User: The target is Holliday junction resolvase from Caldimicrobium thiodismutans.

Target sequence: MKILGVDPGLLNLGCVLLEVKEKKLNLIKAETIKAPPKQSLSQRLFFLYQAFKKLLKSERPEFLVVEEPIPKINPHSTAKVFQAQAIVLIIAEEESIPIRYYNPSFWKKYLCGDGKATKAEVKNFLKAFIGKEFDAKIKDEHTTDALAMALVLALDLNLL

Starting binder: MREVRTRYIEVNGRNFRVFLIFHVEDGKSLVTAAVVTLGKRKGYVFDKEAESEETMIEYVKEKLQ

Predicted structure:
């Protein structure tokens, strides 16, 4: 079974693909899709749409897990996160891929036992599960959070 | 390759969920970590190698006393 974790950010998408088979965990892919910064908003959104649709068509995960966005202090930042999330939702519907939603406190509580776990604490728990591949493949905060959600879904579904 | 197994244990009347992480290579397995969560309490990572699941569980129980 393949699970794609998706962390929408400011006109970017952290994406992590996990495979789980016979209680075995394999980190297949981790990348952050970033819209080019010197284009219009509509061009950047279309870039995310095209790139994410290509990813879903090529990898064909059985589930997506997406972080529920939390409003940010800056309204413009909040809008960009929700716009990135909307692209994910539209494409998942087009491709008939089921979505699960996690808020940050839920997956942090599940993974770390603390819904207010720090970024350093989250990384420590994730390294226990995937070992040296964490430093090799997980390059930013978006892929860290995407990995965490995908792993939590795999555990929550009793695939592990 | 990594394999994960879930166990539930009781220590001093408290229940814990333990994720045991195995490194599996050529049919051999070694426990490389235990991730322990407590209901309303902060979880723990025990980053320690053990030859068997039973050895790791005994270690975890001792630490949770």
């Amino acid at each position: 079974m393949k699970i794609l974790g998706v962390d929408p950010g400011l006109l970017n998408l952290g994406c992590v693909l996990l495979e789980v088979k016979e209680k075995k965990l394999n980190l297949i892919k981790a990348e952050t899709i970033k819209a080019p910064p010197k284009q219009s908003l509509s061009q950047r959104l279309f870039f995310l749409y095209q790139a994410f649709k290509k990813l879903l068509k090529s990898e064909r995960p059985e589930f997506l897990v997406v972080e529920e966005p939390i409003p940010k202090i800056n309204p413009h930042s909040t809008a960009k996160v929700f716009q990135a999330q909307a692209i994910v939702l539209i494409i998942a519907e087009e491709e008939s891929i089921p979505i699960r939603y996690y808020n940050p406190s839920f997956w942090k509580k599940y993974l770390c036992g603390d819904g207010k776990a720090t970024k350093a604490e989250v990384k420590n728990f994730l390294k226990a599960f995937i070992g040296k591949e964490f430093d090799a493949k997980i390059k930013d905060e978006h892929t860290t959070d995407a990995l965490a959600m995908a792993l939590v879904l795999a555990l929550d579904l009793n695939l592990l | 390759m990594r394999e994960v197994r879930t166990r539930y244990i009781e220590v001093n009347g408290r229940n814990f969920r333990v994720f045991l992480i195995f490194h599996v290579e050529d049919g051999k397995s070694l426990v490389t970590a235990a991730v322990v969560t407590l209901g309303k309490r902060k979880g723990y990572v025990f980053d320690k190698e053990a030859e068997s699941e039973e050895t790791m569980i005994e270690y975890v129980k001792e630490k949770l006393q």

Reply: All structures and binding effects here are computed rather than measured, so they may be mistaken.

User: The starting binder is the first template. What happens with F to S at position 19, T to E at 37, G to S at 43 and V to I at 45?

Reply: Predicted binding is much weaker. In the template's strands, F19 rests against target F129 and L155, G43 forms a backbone hydrogen bond with target C112, and V45 meets target F125, while T37 only grazes the surface. The variant cannot be placed reliably, and no single substitution can be blamed.

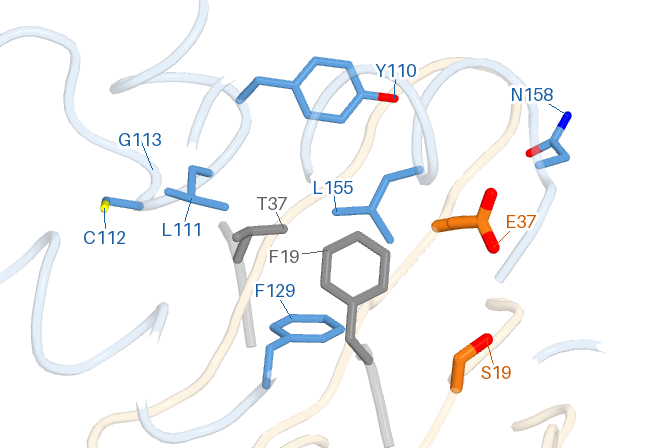
F to S at position 19 and T to E at 37, old side chains gray and new orange, with target residues including Y110 and F129 in blue. Each close-up shows one of several predicted models, with close polar atoms joined by dashes; the description keeps to bonds found in a majority of the models.

User: What about G to D at position 43 alone?

Reply: Predicted affinity decreases. The glycine bonds to the backbone of target C112, whereas the variant has no dependable bound structure. Aspartate may crowd this spot or be repelled by target E121.

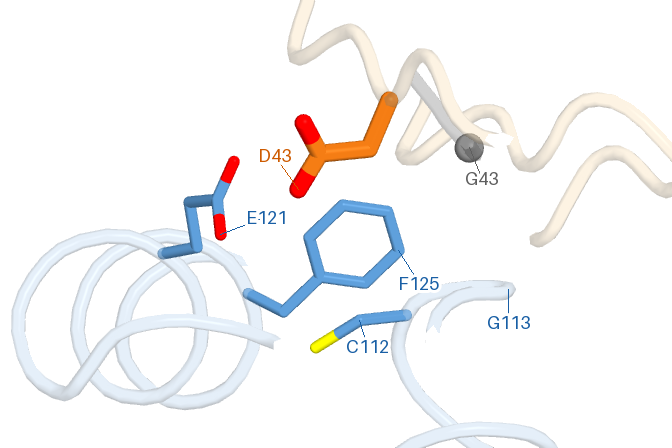
G to D at position 43, near target C112, E121 and F125.

User: And R to Y at position 2 with T to I at 6?

Reply: This variant is predicted to bind more weakly. On the first strand, binder Y2 keeps the backbone bond to target L25 and adds contacts with target F129 and G131, while I6 remains peripheral. Elsewhere, binder V35 leaves target F125 and F129, and binder K42 loses its salt bridge to target E121. Those losses may outweigh the gains.

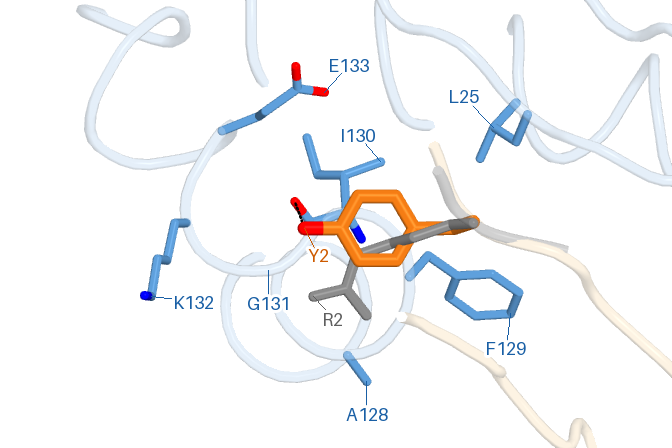
R to Y at position 2, beside target L25, F129, I130 and G131.

User: How does I to L at position 21 with V to F at 45 fare?

Reply: Predicted binding is weaker. Binder I21 and V45 originally touch target F129 and F125, respectively. The new shapes may fit those rings poorly, but the variant's placement is too uncertain to tell.

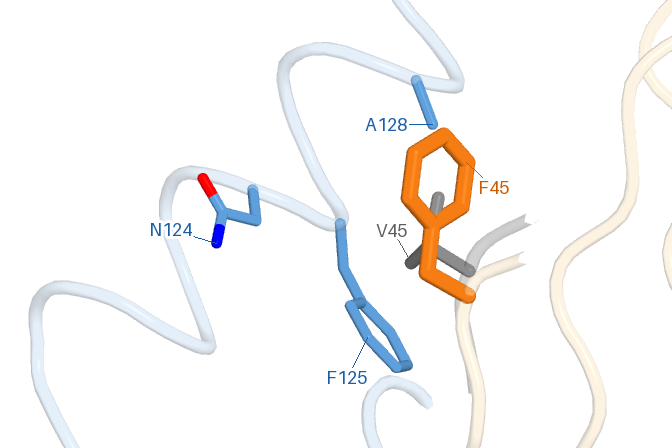
V to F at position 45, near target N124, F125 and A128.

User: What about I to V at position 21 with V to I at 45?

Reply: Predicted affinity increases, and this becomes the template. Binder V21 still reaches target F129, while I45 keeps target F125 and adds N124. Both remain branched and hydrophobic, so a small shift in bulk may improve the fit, though neither substitution is isolated.

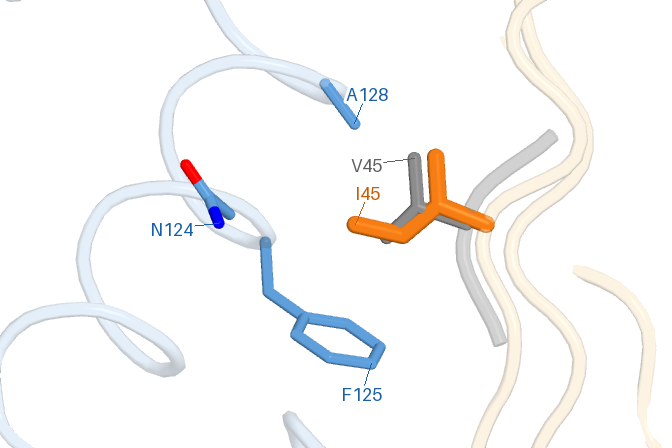
V to I at position 45, near target N124, F125 and A128.

User: Next, E to N at position 3 with G to Q at 43?

Reply: Predicted affinity decreases sharply. In the template, E3 lies against target K23 and K24, and G43 bonds to target C112. No reliable complex emerges for the variant. Glutamine may be too long where the backbones meet, but losing an acid beside two lysines could also matter.

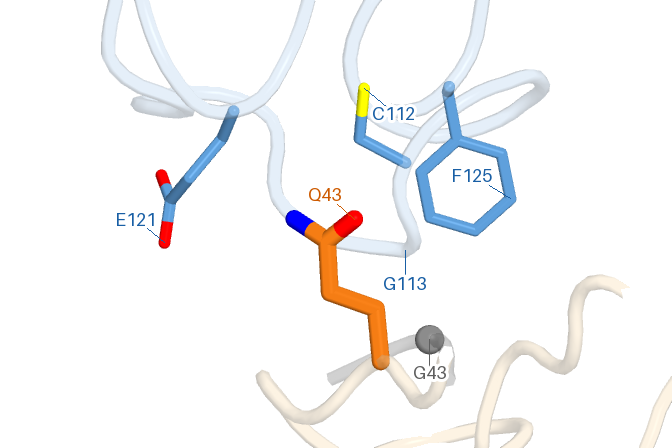
G to Q at position 43, beside target C112, G113 and F125.

User: What follows from R to A at position 17, F to P at 19, V to A at 35 and R to N at 41?

Reply: The variant is predicted to bind much more weakly, and its contacts are uncertain. It removes the arginine at 17 that bonds to target Y110 and the ring at 19 that meets target F129 and L155. Binder R41 only skims target G113. Proline could also disrupt the second strand, since it lacks a backbone amide hydrogen.

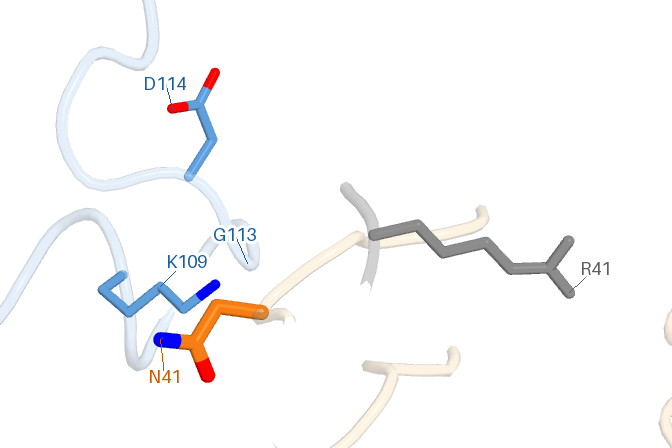
R to N at position 41, overlaid on the template's pose, near target K109, G113 and D114.

User: And E to F at position 3 with K to W at 42?

Reply: Predicted binding is far weaker. In this template, K42 forms salt bridges with target D114 and E121, and E3 adjoins target K23 and K24. Aromatic residues cannot supply those complementary charges, a plausible cause, although the variant yields no trustworthy arrangement.

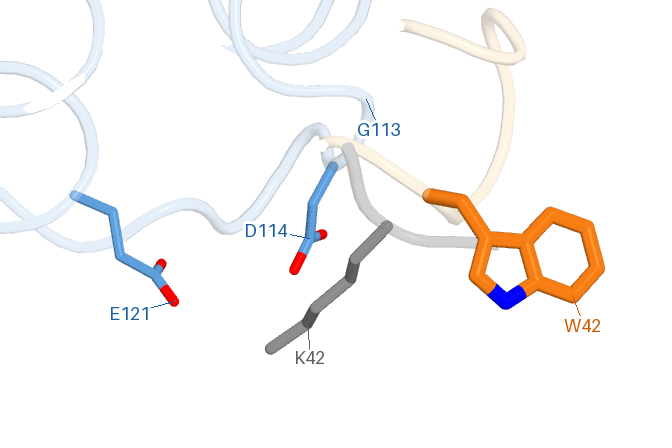
K to W at position 42, near target G113, D114 and E121.

User: What about E to A at position 3 with R to Q at 41?

Reply: Predicted affinity decreases. Binder A3 still touches target K24 but loses K23, while loop residue Q41, like the arginine, hardly reaches target G113. The lost contact or either lost charge may contribute.

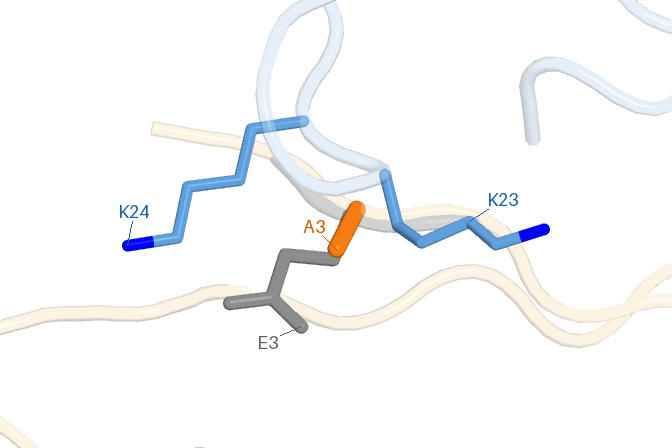
E to A at position 3, beside target K23 and K24.

User: How about V to I at position 21 with I to Q at 45?

Reply: It is predicted to bind more weakly. Binder I21 adds target A128 to its F129 contact, but Q45 keeps only target N124 and loses F125. Binder V35 also leaves both rings, as binder A34 picks up F125. Polar glutamine probably suits this aromatic patch less well than isoleucine.

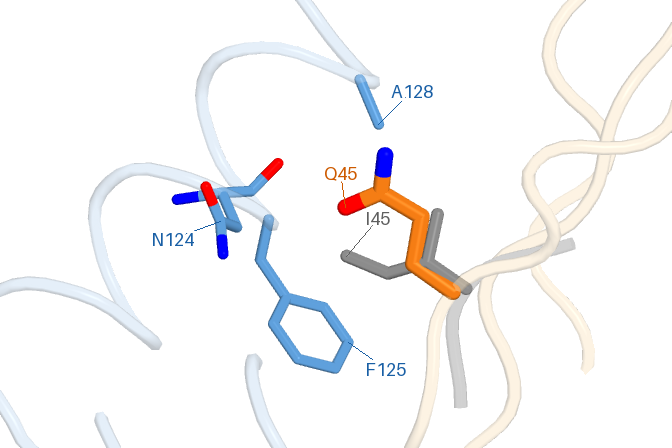
I to Q at position 45, near target N124, F125 and A128.

User: What happens with A to V at position 34 and G to S at 43?

Reply: Predicted binding is stronger, and both substitutions enter the template. On the third strand, binder A34 has no steady contact, but V34 settles against target F125 and F129, taking over from binder V35. Binder S43 hydrogen-bonds to the backbone of target C112 and also touches F125. Serine may be small enough to fit where aspartate and glutamine might not, though the credit cannot be divided.

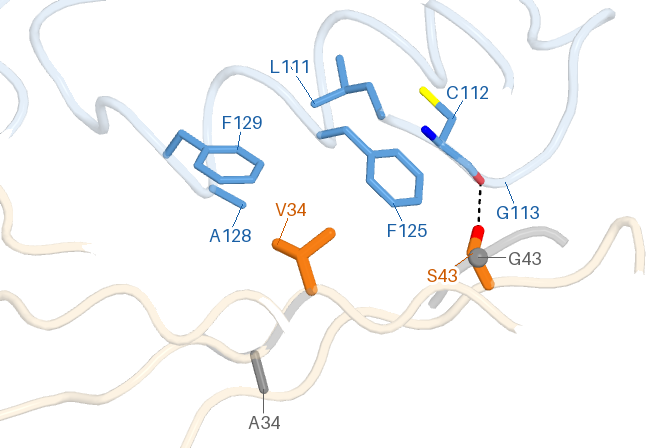
A to V at position 34 and G to S at 43, near target C112, F125 and F129.

User: And F to W at position 19 alone?

Reply: This variant is predicted to bind more tightly and becomes the template. Binder W19 retains the phenylalanine's contacts with target Y110, F129 and L155 and adds L111. The larger ring probably covers this hydrophobic patch more fully.

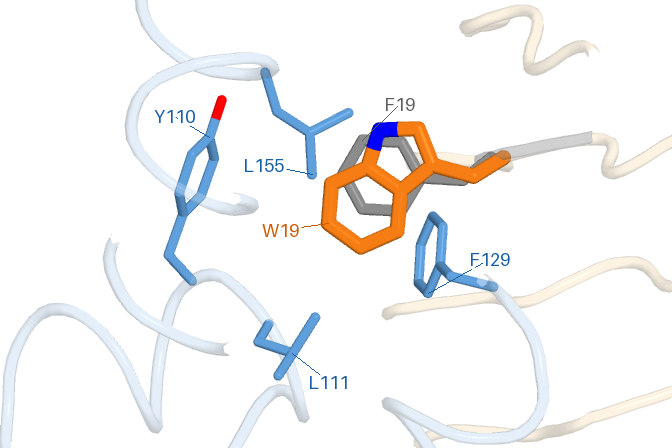
F to W at position 19, among target Y110, L111, F129 and L155.

User: What about V to I at position 21 with K to E at 63?

Reply: Predicted affinity decreases. Binder I21 gains target A128, while position 63, in the binder's helix, has no steady contact either way. Binder R17 stops packing against target Y110, and binder V36 leaves target G113, suggesting a subtle shift in seating.

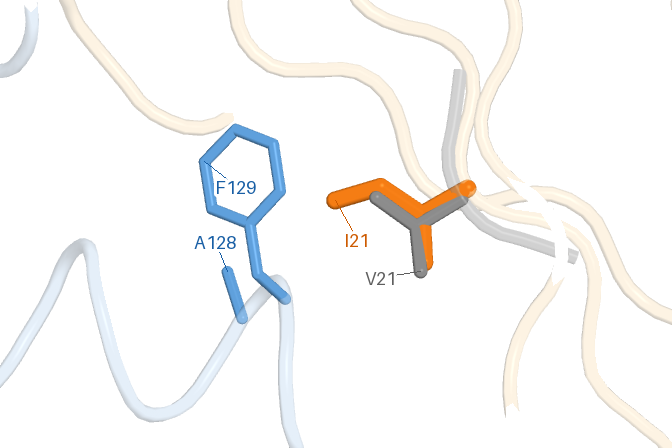
V to I at position 21, beside target A128 and F129.

User: And V to I at position 21 with E to A at 51?

Reply: Predicted binding is again weaker. Binder I21 gains target A128 as binder I45 loses it, and loop position 51 stays off the interface. The repetition suggests that isoleucine at 21 suits this template less well, though it never changes alone.

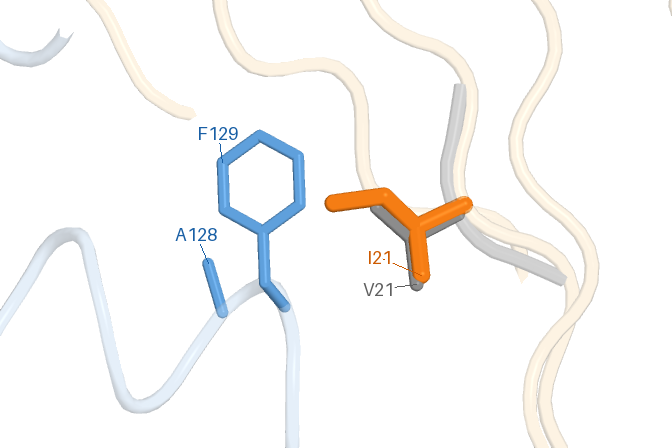
V to I at position 21, with target A128 and F129.

User: How does S to P at position 52 with K to E at 63 fare?

Reply: The variant is predicted to bind more weakly. Neither the loop position nor the helix position steadily touches the target before or after, so contacts do not explain it.

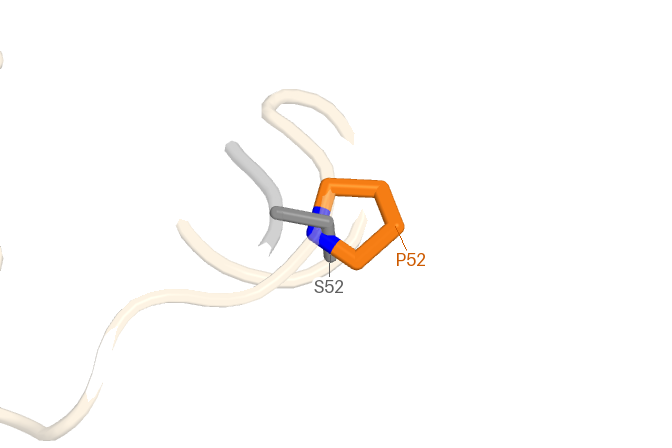
S to P at position 52, with no target residue close enough to show.

User: What about M to I at position 56?

Reply: Predicted affinity decreases greatly. Neither residue at this helix position holds a target contact, and the small rearrangements around target C112 and G113 offer no clear explanation. Branched isoleucine might disturb the binder's own helix or core.

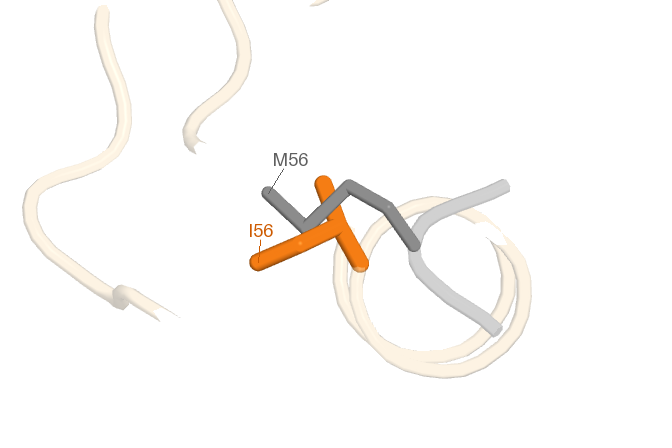
M to I at position 56, with no target residue nearby.

User: What happens with W to S at position 19, V to I at 21, V to I at 35 and T to E at 37?

Reply: Predicted binding is stronger, and all four join the template. Binder S19 keeps only target F129 from the tryptophan's contacts, and I21 touches F129 without reaching target A128. Positions 35 and 37 have no steady contact before or after. Binder R41 gains a salt bridge with target D114, but contacts alone explain little. S19 and E37 also occur in the first variant, with its much weaker predicted binding, so their effects may depend on their neighbours.

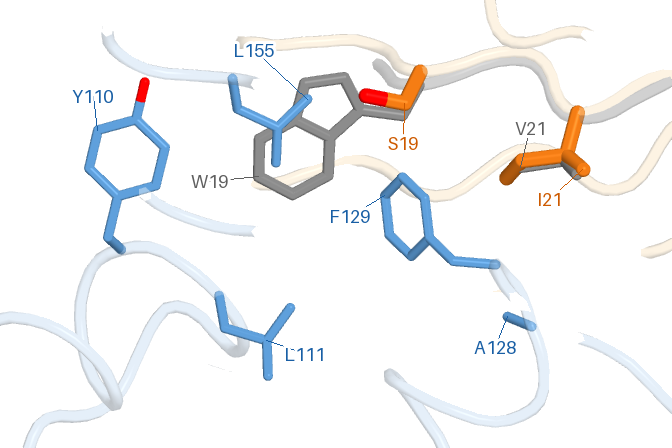
W to S at position 19 and V to I at 21, near target Y110, A128 and F129.

User: And K to E at position 63 alone?

Reply: Predicted affinity is essentially unchanged, so the template keeps K63. The position stays off the interface, while binder V36 regains target G113 and binder R41 loses its bridge to target D114. That bridge therefore seems dispensable.

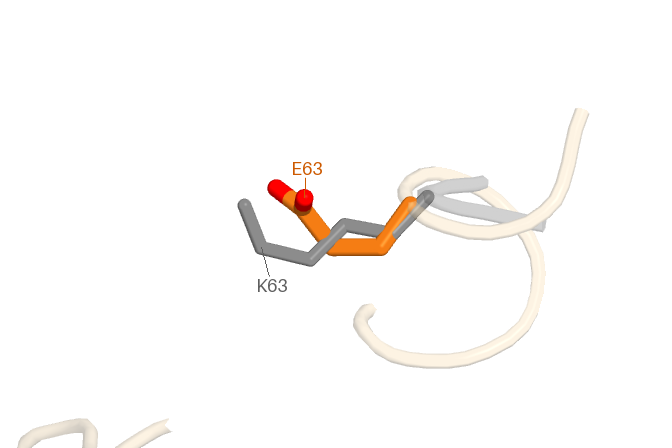
K to E at position 63, with no target residue in range.

User: Which design is best overall?

Reply: The current template, predicted to bind far more tightly than the start, with a confidently modelled interface: MREVRTRYIEVNGRNFRVSLIFHVEDGKSLVTAVIVELGKRKSYIFDKEAESEETMIEYVKEKLQ

It carries F to S at position 19, A to V at 34, V to I at 35, T to E at 37, G to S at 43 and V to I at 45.

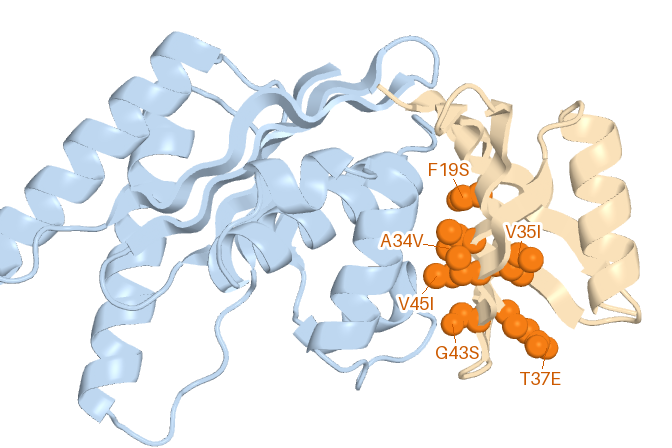
The final complex, target pale blue and binder pale orange, with side chains that differ from the start as orange spheres.

User: What does this target want from a binder?

Reply: The predictions favor branched hydrophobic side chains against target F125 and F129: valine at binder position 34, isoleucine at 45, and valine or isoleucine at 21, depending on context. Tryptophan at 19 improves predicted affinity over phenylalanine, yet serine serves there in the best combination. Binder R2 and V4 pair their backbones with target L25 and K23, while binder R17 and a small residue at 43, serine in the best design, bond to the backbones of target Y110 and C112.

They also favor keeping binder E3 beside the target's lysines and binder R41 and K42 near its acids, though that evidence comes from combined substitutions. The clearest things to avoid are aspartate at 43 and isoleucine at 56. Glutamine at 43, glutamine or phenylalanine at 45, and proline at 19 or 52 are also suspect, each appearing only alongside other substitutions in variants with weaker predicted binding.